The target is a flavin-nucleotide-binding protein from Coriobacteriia, and the binder is a nanobody (VHH).

Target sequence: MAVMPKEVQDAFNQMKNVVLATSTPDGVPNVDPMGMKKVIDAETVYISDQFFNKTLANLKENQKVAITFWGDEGAYQIHGTATYINEGEQFEELKAWVDGCFAAMGAPITAKGGVLVHVDELFTCLPGPNAGAKLA

Starting nanobody: EVQLVESGGGLVQPGGSLTLSCAASGFTESSPLMAWYRQAPGKKRELVAGIMFFGLYRYDDSVKGRFTISRDNAKNSVYLQMNSLRAEDTAVYYCAREDPRRLRGLELVWGQGTLVTVSS

Folding the sequences together gives this model.
Amino acid sequence: MAVMPKEVQDAFNQMKNVVLATSTPDGVPNVDPMGMKKVIDAETVYISDQFFNKTLANLKENQKVAITFWGDEGAYQIHGTATYINEGEQFEELKAWVDGCFAAMGAPITAKGGVLVHVDELFTCLPGPNAGAKLA
Amino acid sequence: EVQLVESGGGLVQPGGSLTLSCAASGFTESSPLMAWYRQAPGKKRELVAGIMFFGLYRYDDSVKGRFTISRDNAKNSVYLQMNSLRAEDTAVYYCAREDPRRLRGLELVWGQGTLVTVSS
């Protein structure tokens, strides 16, 4: 279990994209960039599902995930445990947020689900002598 | 708190060009949605152009081919390049962005607006 420093939470929210890594149970990896995402709290992030394919299939069988995101001021990796949601009060609130953004643009895109990722470990990915160091 | 400040408005002749800028201050978080709206006298505030992550964008039909929205996340800024301006483009132009600190539905933060007048 890890608590993200505020700086990391802000970075997660600030990036245009984060990269979500999933795998089959026997380790075949898949990565996709994800744009509609936000921090839920210091231990949890959310990534919305509009167009998941292999990612959704992997998450049904293997809930271990990694997320990387980076910018001019930092680079990070999360190791986490994923819970896919597509119903319930929390999902409906998050869906309203996502659908509201697309509706404001006149785009016919809606969320069909999403993934809550509980942060298990947090690492820096910045180059240098501390590359890959655990932050929490 | 996020504050949006528009600039670049003014008086321009038909066929002219203007670049509107919108600078955000406060927390320096990117937004999944940034947009320009405009409001002519006696009319509703209406979307002119919007931009989301991955370069997804929309334009009102009346400005397609003449206006271009862009964003610079490092400067927390969004821009509207307005070319081939017409009298009907006269309006107060407002910058808006999604507030990423809100956890319930969509909330927009609005600027105070900048006046664009297209007149001979």
């Amino acid at each position: 279990m890890a608590v993200m420093p505020k700086e990391v939470q802000d970075a997660f929210n600030q990036m245009k994209n984060v990269v979500l890594a999933t795998s089959t149970p026997d380790g075949v990896p898949n990565v996709d960039p994800m744009g509609m995402k936000k921090v839920i709290d210091a231990e949890t992030v959310y990534i919305s599902d509009q167009f998941f394919n292999k990612t959704l299939a992997n998450l049904k069988e293997n809930q271990k995930v990694a997320i990387t995101f980076w910018g001019d001021e930092g680079a990070y990796q999360i190791h986490g445990t994923a819970t896919y949601i597509n119903e319930g009060e929390q999902f409906e609130e998050l869906k309203a947020w996502v659908d509201g953004c697309f509706a404001a643009m006149g785009a016919p895109i809606t969320a069909k689900g999403g993934v809550l990722v509980h942060v298990d470990e947090l690492f820096t990915c910045l180059p240098g002598p501390n590359a890959g160091a655990k932050l929490a | 708190e996020v504050q949006l400040v528009e600039s670049g408005g003014g008086l321009v002749q038909p066929g002219g060009s203007l670049t509107l800028s919108c600078a955000a201050s406060g927390f320096t978080e990117s937004s999944p949605l940034m947009a320009w709206y405009r409001q002519a006298p006696g009319k509703k505030r209406e979307l002119v152009a919007g931009i989301m992550f991955f370069g997804l964008y929309r334009y009102d039909d009346s400005v397609k081919g003449r206006f271009t929205i862009s964003r610079d996340n490092a400067k927390n800024s969004v821009y509207l390049q307005m070319n081939s301006l017409r009298a009907e483009d006269t309006a107060v132009y407002y910058c808006a962005r999604e507030d990423p600190r809100r956890l319930r539905g969509l909330e927009l933060v609005w600027g105070q607006g900048t006046l664009v007048t297209v007149s001979s």

The site lies along the target's helical stretch from Glu89 to Met105, the loop that follows, and the neighboring segments Asn13 to Asn17 and Gly35 to Lys38. Numbering runs sequentially along each chain, without an antibody scheme. All structures and binding outcomes here were computed, and none was measured.

## Variant 1: G50I, F54S, L106W

The starting nanobody had no reliable pose, so its contacts were unknown. G50I and F54S in CDR2, together with L106W in CDR3, were predicted to weaken binding. This variant could not be placed reliably either, leaving the cause unclear.

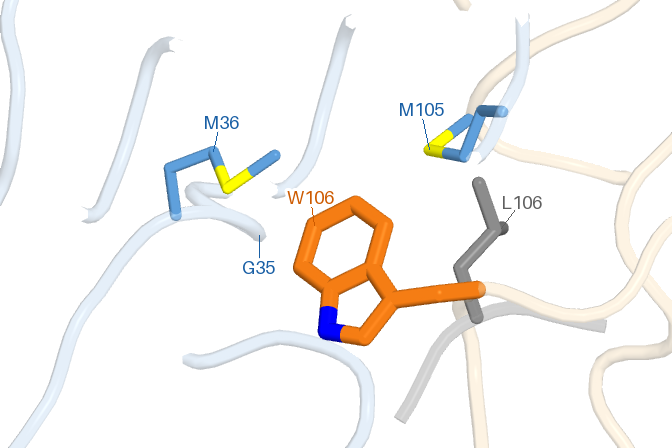
L106W near target Gly35, Met36 and Met105, with the old binder overlaid on the new pose (old side chain gray, new orange, target residues blue). Throughout, dashed lines are the polar contacts of just the one model drawn; the discussion ignores those that don't recur across predictions.

## Variant 2: G50V, F54I

G50V and F54I put β-branched side chains into CDR2 and were computed to be unfavorable relative to the start. No dependable pose emerged to explain why.

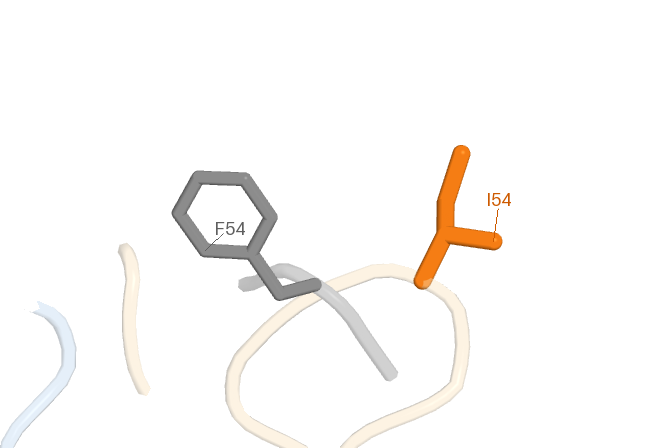
F54I, with the old binder overlaid on the new pose and no target residue near enough to draw.

## Variant 3: E98N, P100Y

In CDR3, E98N removed a charge and P100Y replaced a rigid proline with an aromatic residue. The pair was predicted to destabilize the complex, whose geometry remained uncertain.

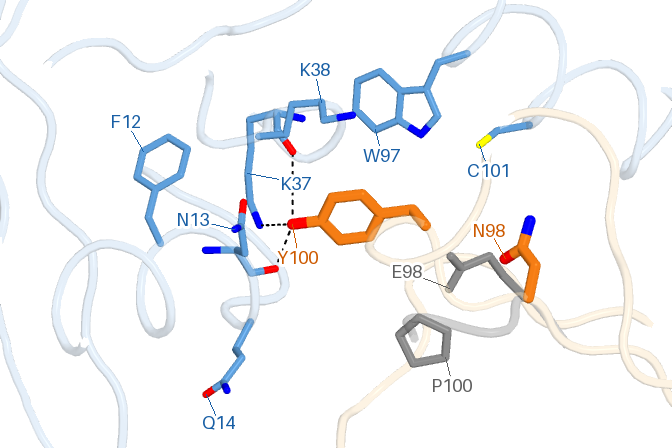
P100Y and E98N near target Gln14, Lys38 and Trp97, with the old binder overlaid on the new pose.

## Variant 4: I51S, G105V

I51S made a CDR2 position polar, while G105V restricted the CDR3 backbone. Predicted binding weakened, again without interpretable contacts, and the start remained the best design so far.

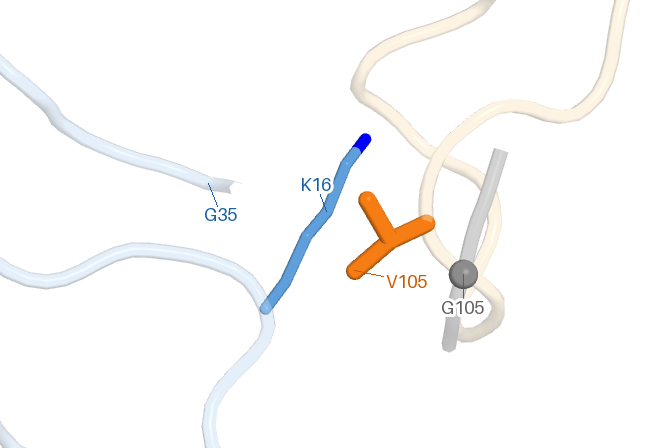
G105V near target Lys16 and Gly35, with the old binder overlaid on the new pose.

## Variant 5: L106F

L106F exchanged a CDR3 leucine, whose partners were unknown, for phenylalanine. It was predicted to strengthen binding greatly and was carried forward.

The nanobody now had a credible pose, with Phe106 against target Gly100, Cys101 and Ala104. Such small residues leave a shallow patch on a helix, which a flat ring probably covered better than a branched leucine.

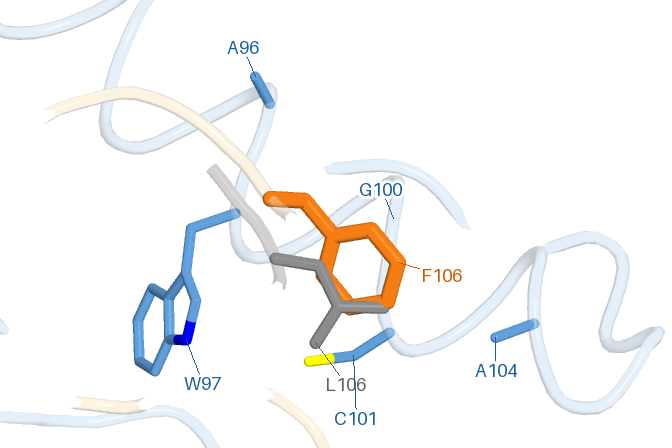
L106F beside target Trp97, Gly100, Cys101 and Ala104.

## Variant 6: I51Y, R58F

I51Y and R58F altered CDR2. Ile51 had grazed target Met105, while Arg58 had lain along Met105, Gly106 and Ala107, hydrogen bonding to the Gly106 backbone.

The pair was computed to be highly unfavorable, and the pose became uncertain. Phenylalanine cannot supply that hydrogen bond, although the bulkier Tyr51 may also have contributed.

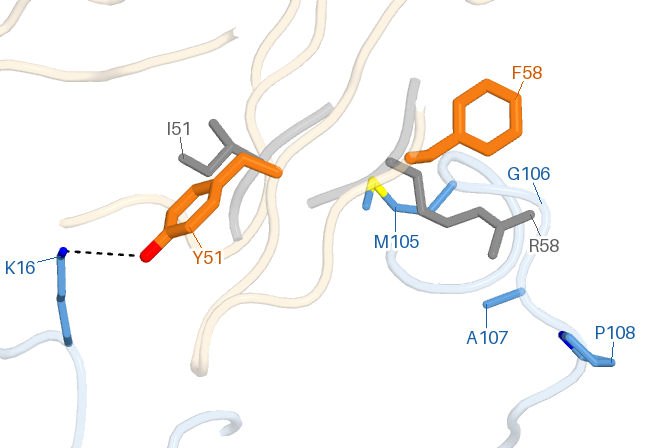
R58F and I51Y near target Met105, Gly106 and Ala107.

## Variant 7: Y57N

Y57N replaced a CDR2 tyrosine that only brushed target Met105. Predicted binding was essentially unchanged, and the mutation was not kept. Asn57 made the same marginal contact, suggesting that the ring contributed little.

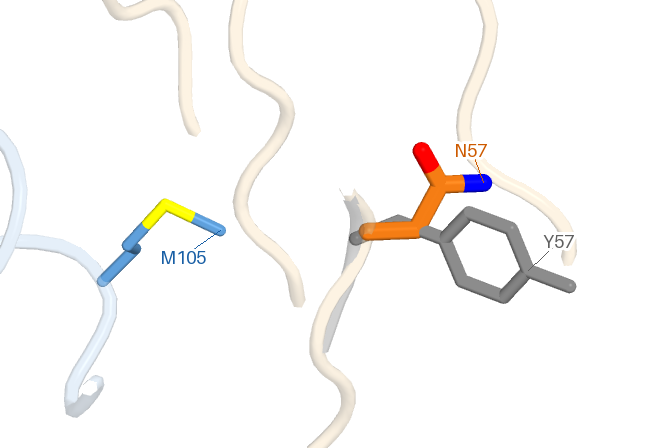
Y57N beside target Met105.

## Variant 8: M52V, E98W

M52V shortened a CDR2 residue nestled among target Met36, Cys101, Phe102 and Met105. E98W replaced a glutamate that touched target Trp97 and Cys101 and hydrogen bonded to the former.

Together they were predicted to destabilize the complex severely, leaving no trustworthy pose. Valine may have fallen short of the hydrophobic cluster, and tryptophan lacks glutamate's acceptor oxygens, but the effects could not be separated.

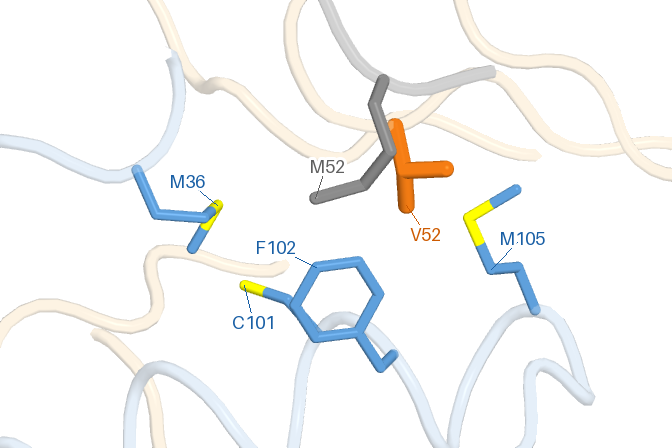
M52V overlaid on the earlier pose, among target Met36, Cys101, Phe102 and Met105.

## Variant 9: P32G, F53Y, F106W

P32G, F53Y and F106W changed all three CDRs. Pro32 had contacted target Met36, Trp97 and Cys101, Phe53 had rested on Met15 and Lys16, and Phe106 had covered the Gly100 patch.

Computed binding was far weaker, and the nanobody could no longer be placed with confidence. Glycine may have loosened CDR1, or tryptophan may have been too large for its patch.

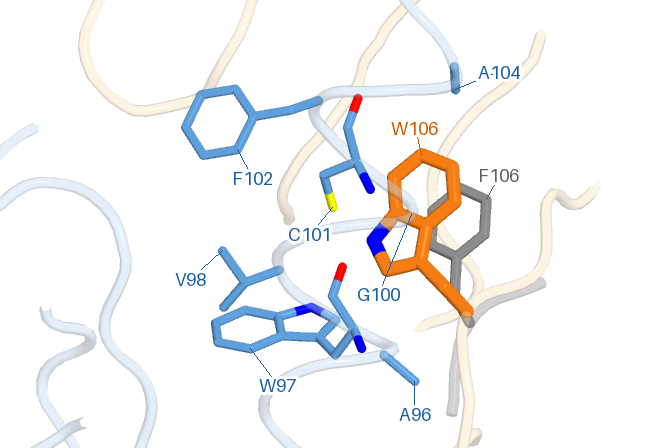
F106W overlaid on the earlier pose, near target Trp97, Gly100, Cys101 and Ala104.

## Variant 10: G50W, R104H, G105N

G50W and G105N added side chains where Gly50 had skimmed target Met105 and Gly105 had skimmed Glu93, Ala96 and Trp97. R104H replaced an arginine salt-bridged to target Glu93.

The combination was computed to be strongly unfavorable and gave no reliable pose. Mostly neutral histidine would be a poor partner for glutamate, though crowding at either former glycine was also plausible.

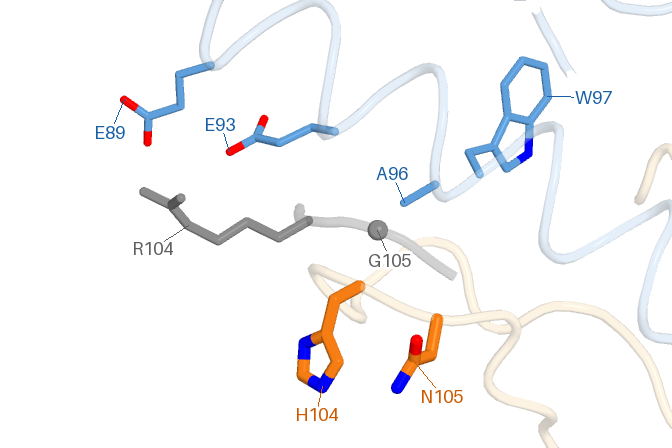
R104H and G105N overlaid on the earlier pose, near target Glu89, Glu93, Ala96 and Trp97.

## Variant 11: T28V, F106K

T28V changed a CDR1 residue in glancing contact with target Gln14, and F106K replaced the ring on the Gly100 patch. A large loss of binding was predicted, with no dependable pose. A charge on that nonpolar surface was the likelier cause, although it was not tested alone.

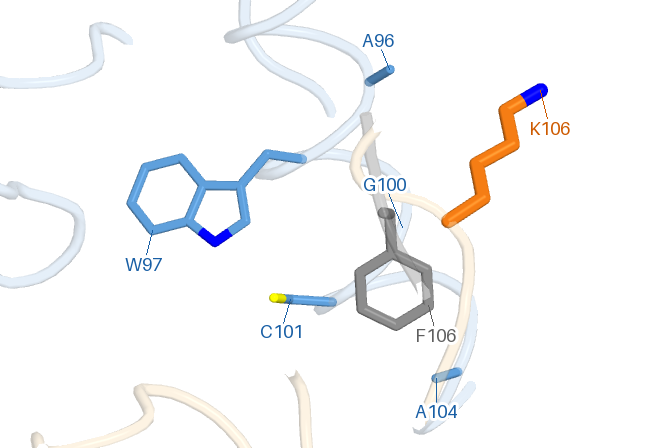
F106K beside target Trp97, Gly100, Cys101 and Ala104.

## Variant 12: P32I, F53Y

P32I replaced the proline against target Met36, Trp97 and Cys101, while F53Y added a hydroxyl to the ring on Met15 and Lys16. The pair was predicted to stabilize the complex and joined Phe106 in the best design so far.

Ile32 kept proline's partners, and Tyr53 added packing against target Gln14 and a hydrogen bond to its backbone. Elsewhere, binder Leu33 gained contact with Ala104, while binder Phe54 lost Phe102. Fuller hydrophobic packing or the new bond could explain the gain. F53Y was evidently tolerable here, pointing suspicion toward its companions in variant 9.

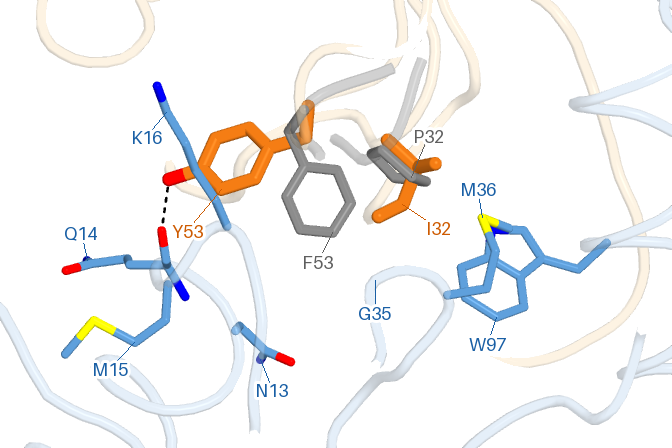
F53Y and P32I near target Gln14, Met15, Lys16, Met36 and Trp97.

## Variant 13: M52D, R104H

M52D replaced the methionine in the target's cluster around Met36 and Phe102, and R104H replaced the arginine resting against Glu93. They were predicted to weaken binding sharply, and the pose became unreliable. Burying a carboxylate was probably costly, but His104, also present in variant 10, may have shared responsibility.

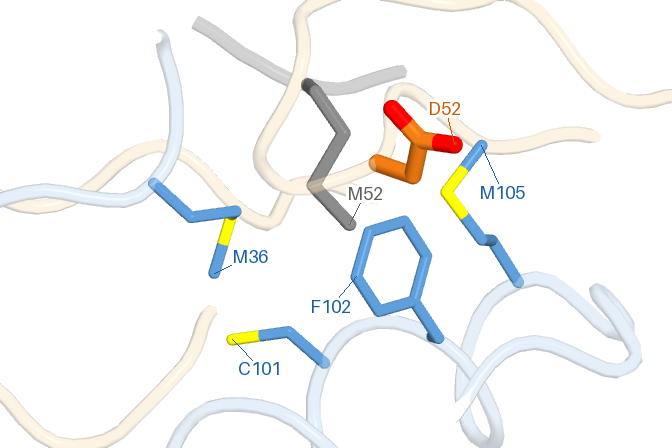
M52D overlaid on the earlier pose, among target Met36, Cys101, Phe102 and Met105.

## Variant 14: Y53I, R58K

Y53I and R58K replaced the side chains hydrogen bonded to the target backbone at Gln14 and Gly106, respectively. The change was computed to be favorable, and both mutations were kept.

Both bonds disappeared: Ile53 lay against Gln14 and Met15, and Lys58 against Met105 alone. Binder Ser30 and Phe54 gained contacts with Gln14 and Phe102, while binder Leu33, Tyr37 and Leu47 lost interactions with Ala104 or Met105. This mixed exchange did not clearly explain the improvement.

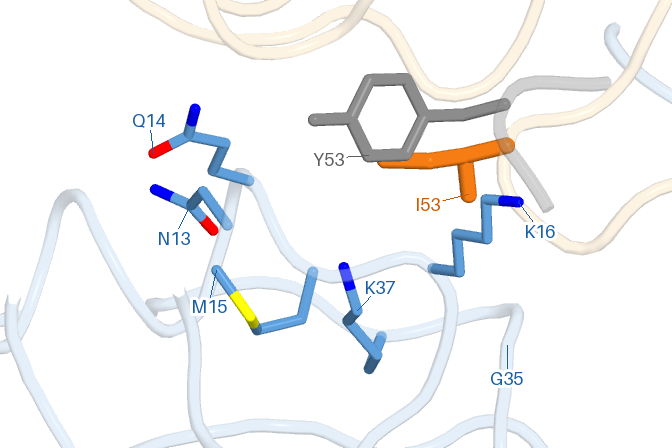
Y53I near target Gln14, Met15 and Lys16.

## Variant 15: F54W, K58R, G105D

F54W enlarged the ring against target Gly35, Met36 and Phe102, and K58R restored arginine beside Met105. G105D replaced a glycine that by now shared a backbone-to-backbone hydrogen bond with target Glu93. Predicted binding strengthened, and all three were carried forward.

Trp54 retained the same partners, Arg58 hydrogen bonded to the backbone of Met105 and Gly106, and Asp105 made no persistent target contact. Binder Leu33, Tyr37 and Leu47 recovered their interactions, though Glu98 lost its packing against Trp97. The broader ring and arginine's multiple donors may both have helped, but no mutation was isolated.

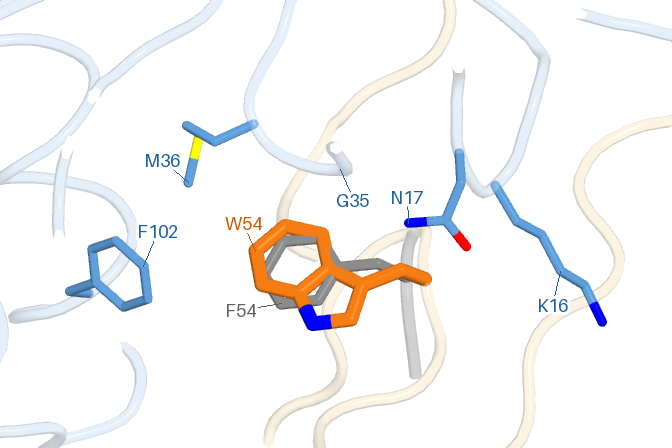
F54W near target Gly35, Met36 and Phe102.

## Variant 16: F106N

F106N substituted a small amide for the ring now lying on target Trp97, Gly100 and Cys101. It was predicted to destabilize the complex greatly and was not kept.

Asn106 touched Ala96 and Gly100 and hydrogen bonded to the Ala96 backbone. Binder Glu29 gained contact with Asn13, but Glu98 lost its bond to Trp97 and Leu103 lost contact with Leu94. A new polar bond apparently could not replace the ring's packing.

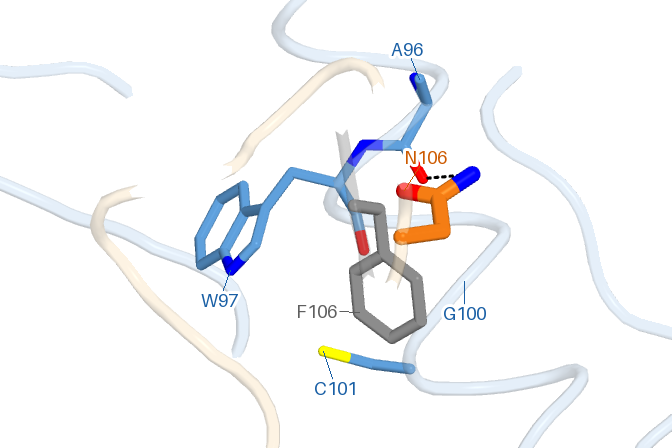
F106N beside target Ala96, Trp97, Gly100 and Cys101.

## The resulting design

Variant 15 was the best overall and was predicted to bind far more strongly than the start, with a confidently modelled interface. Its net mutations were P32I, F53I, F54W, G105D and L106F.

Final nanobody: EVQLVESGGGLVQPGGSLTLSCAASGFTESSILMAWYRQAPGKKRELVAGIMIWGLYRYDDSVKGRFTISRDNAKNSVYLQMNSLRAEDTAVYYCAREDPRRLRDFELVWGQGTLVTVSS

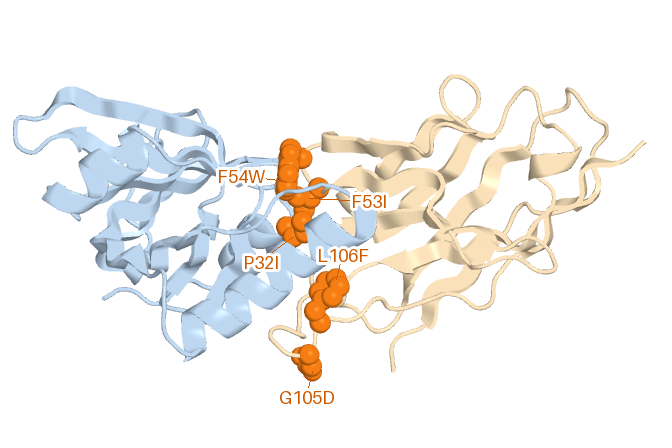
The final complex, with the target pale blue, the binder pale orange and side chains that differ from the start as orange spheres.

## What this target wants

The predictions favored a hydrophobic center. The clearest preference was phenylalanine at binder position 106, over the target helix at Gly100. With support only from combined mutations, they also favored flexible, nonpolar Met52 in the cluster of Met36, Cys101, Phe102 and Met105, aliphatic Ile32 against Met36 and Trp97, and a broad ring such as Trp54 over Gly35 and Phe102.

Polar contacts bordered this center in the best model. Binder Arg58 and framework Tyr37 bonded to the target backbone from Ala104 to Gly106, Glu98 bonded to target Trp97, and Arg104 formed salt bridges with target Glu89 and Glu93. Binder position 57 tolerated a smaller residue, and position 53 did not require a hydrogen bond.

The predictions argued most directly against leucine or asparagine at binder position 106. Less certainly, since other mutations came along, they disfavored lysine or tryptophan there, short or charged residues at 52, glycine at 32, added bulk at 50, histidine at 104 and replacement of Glu98.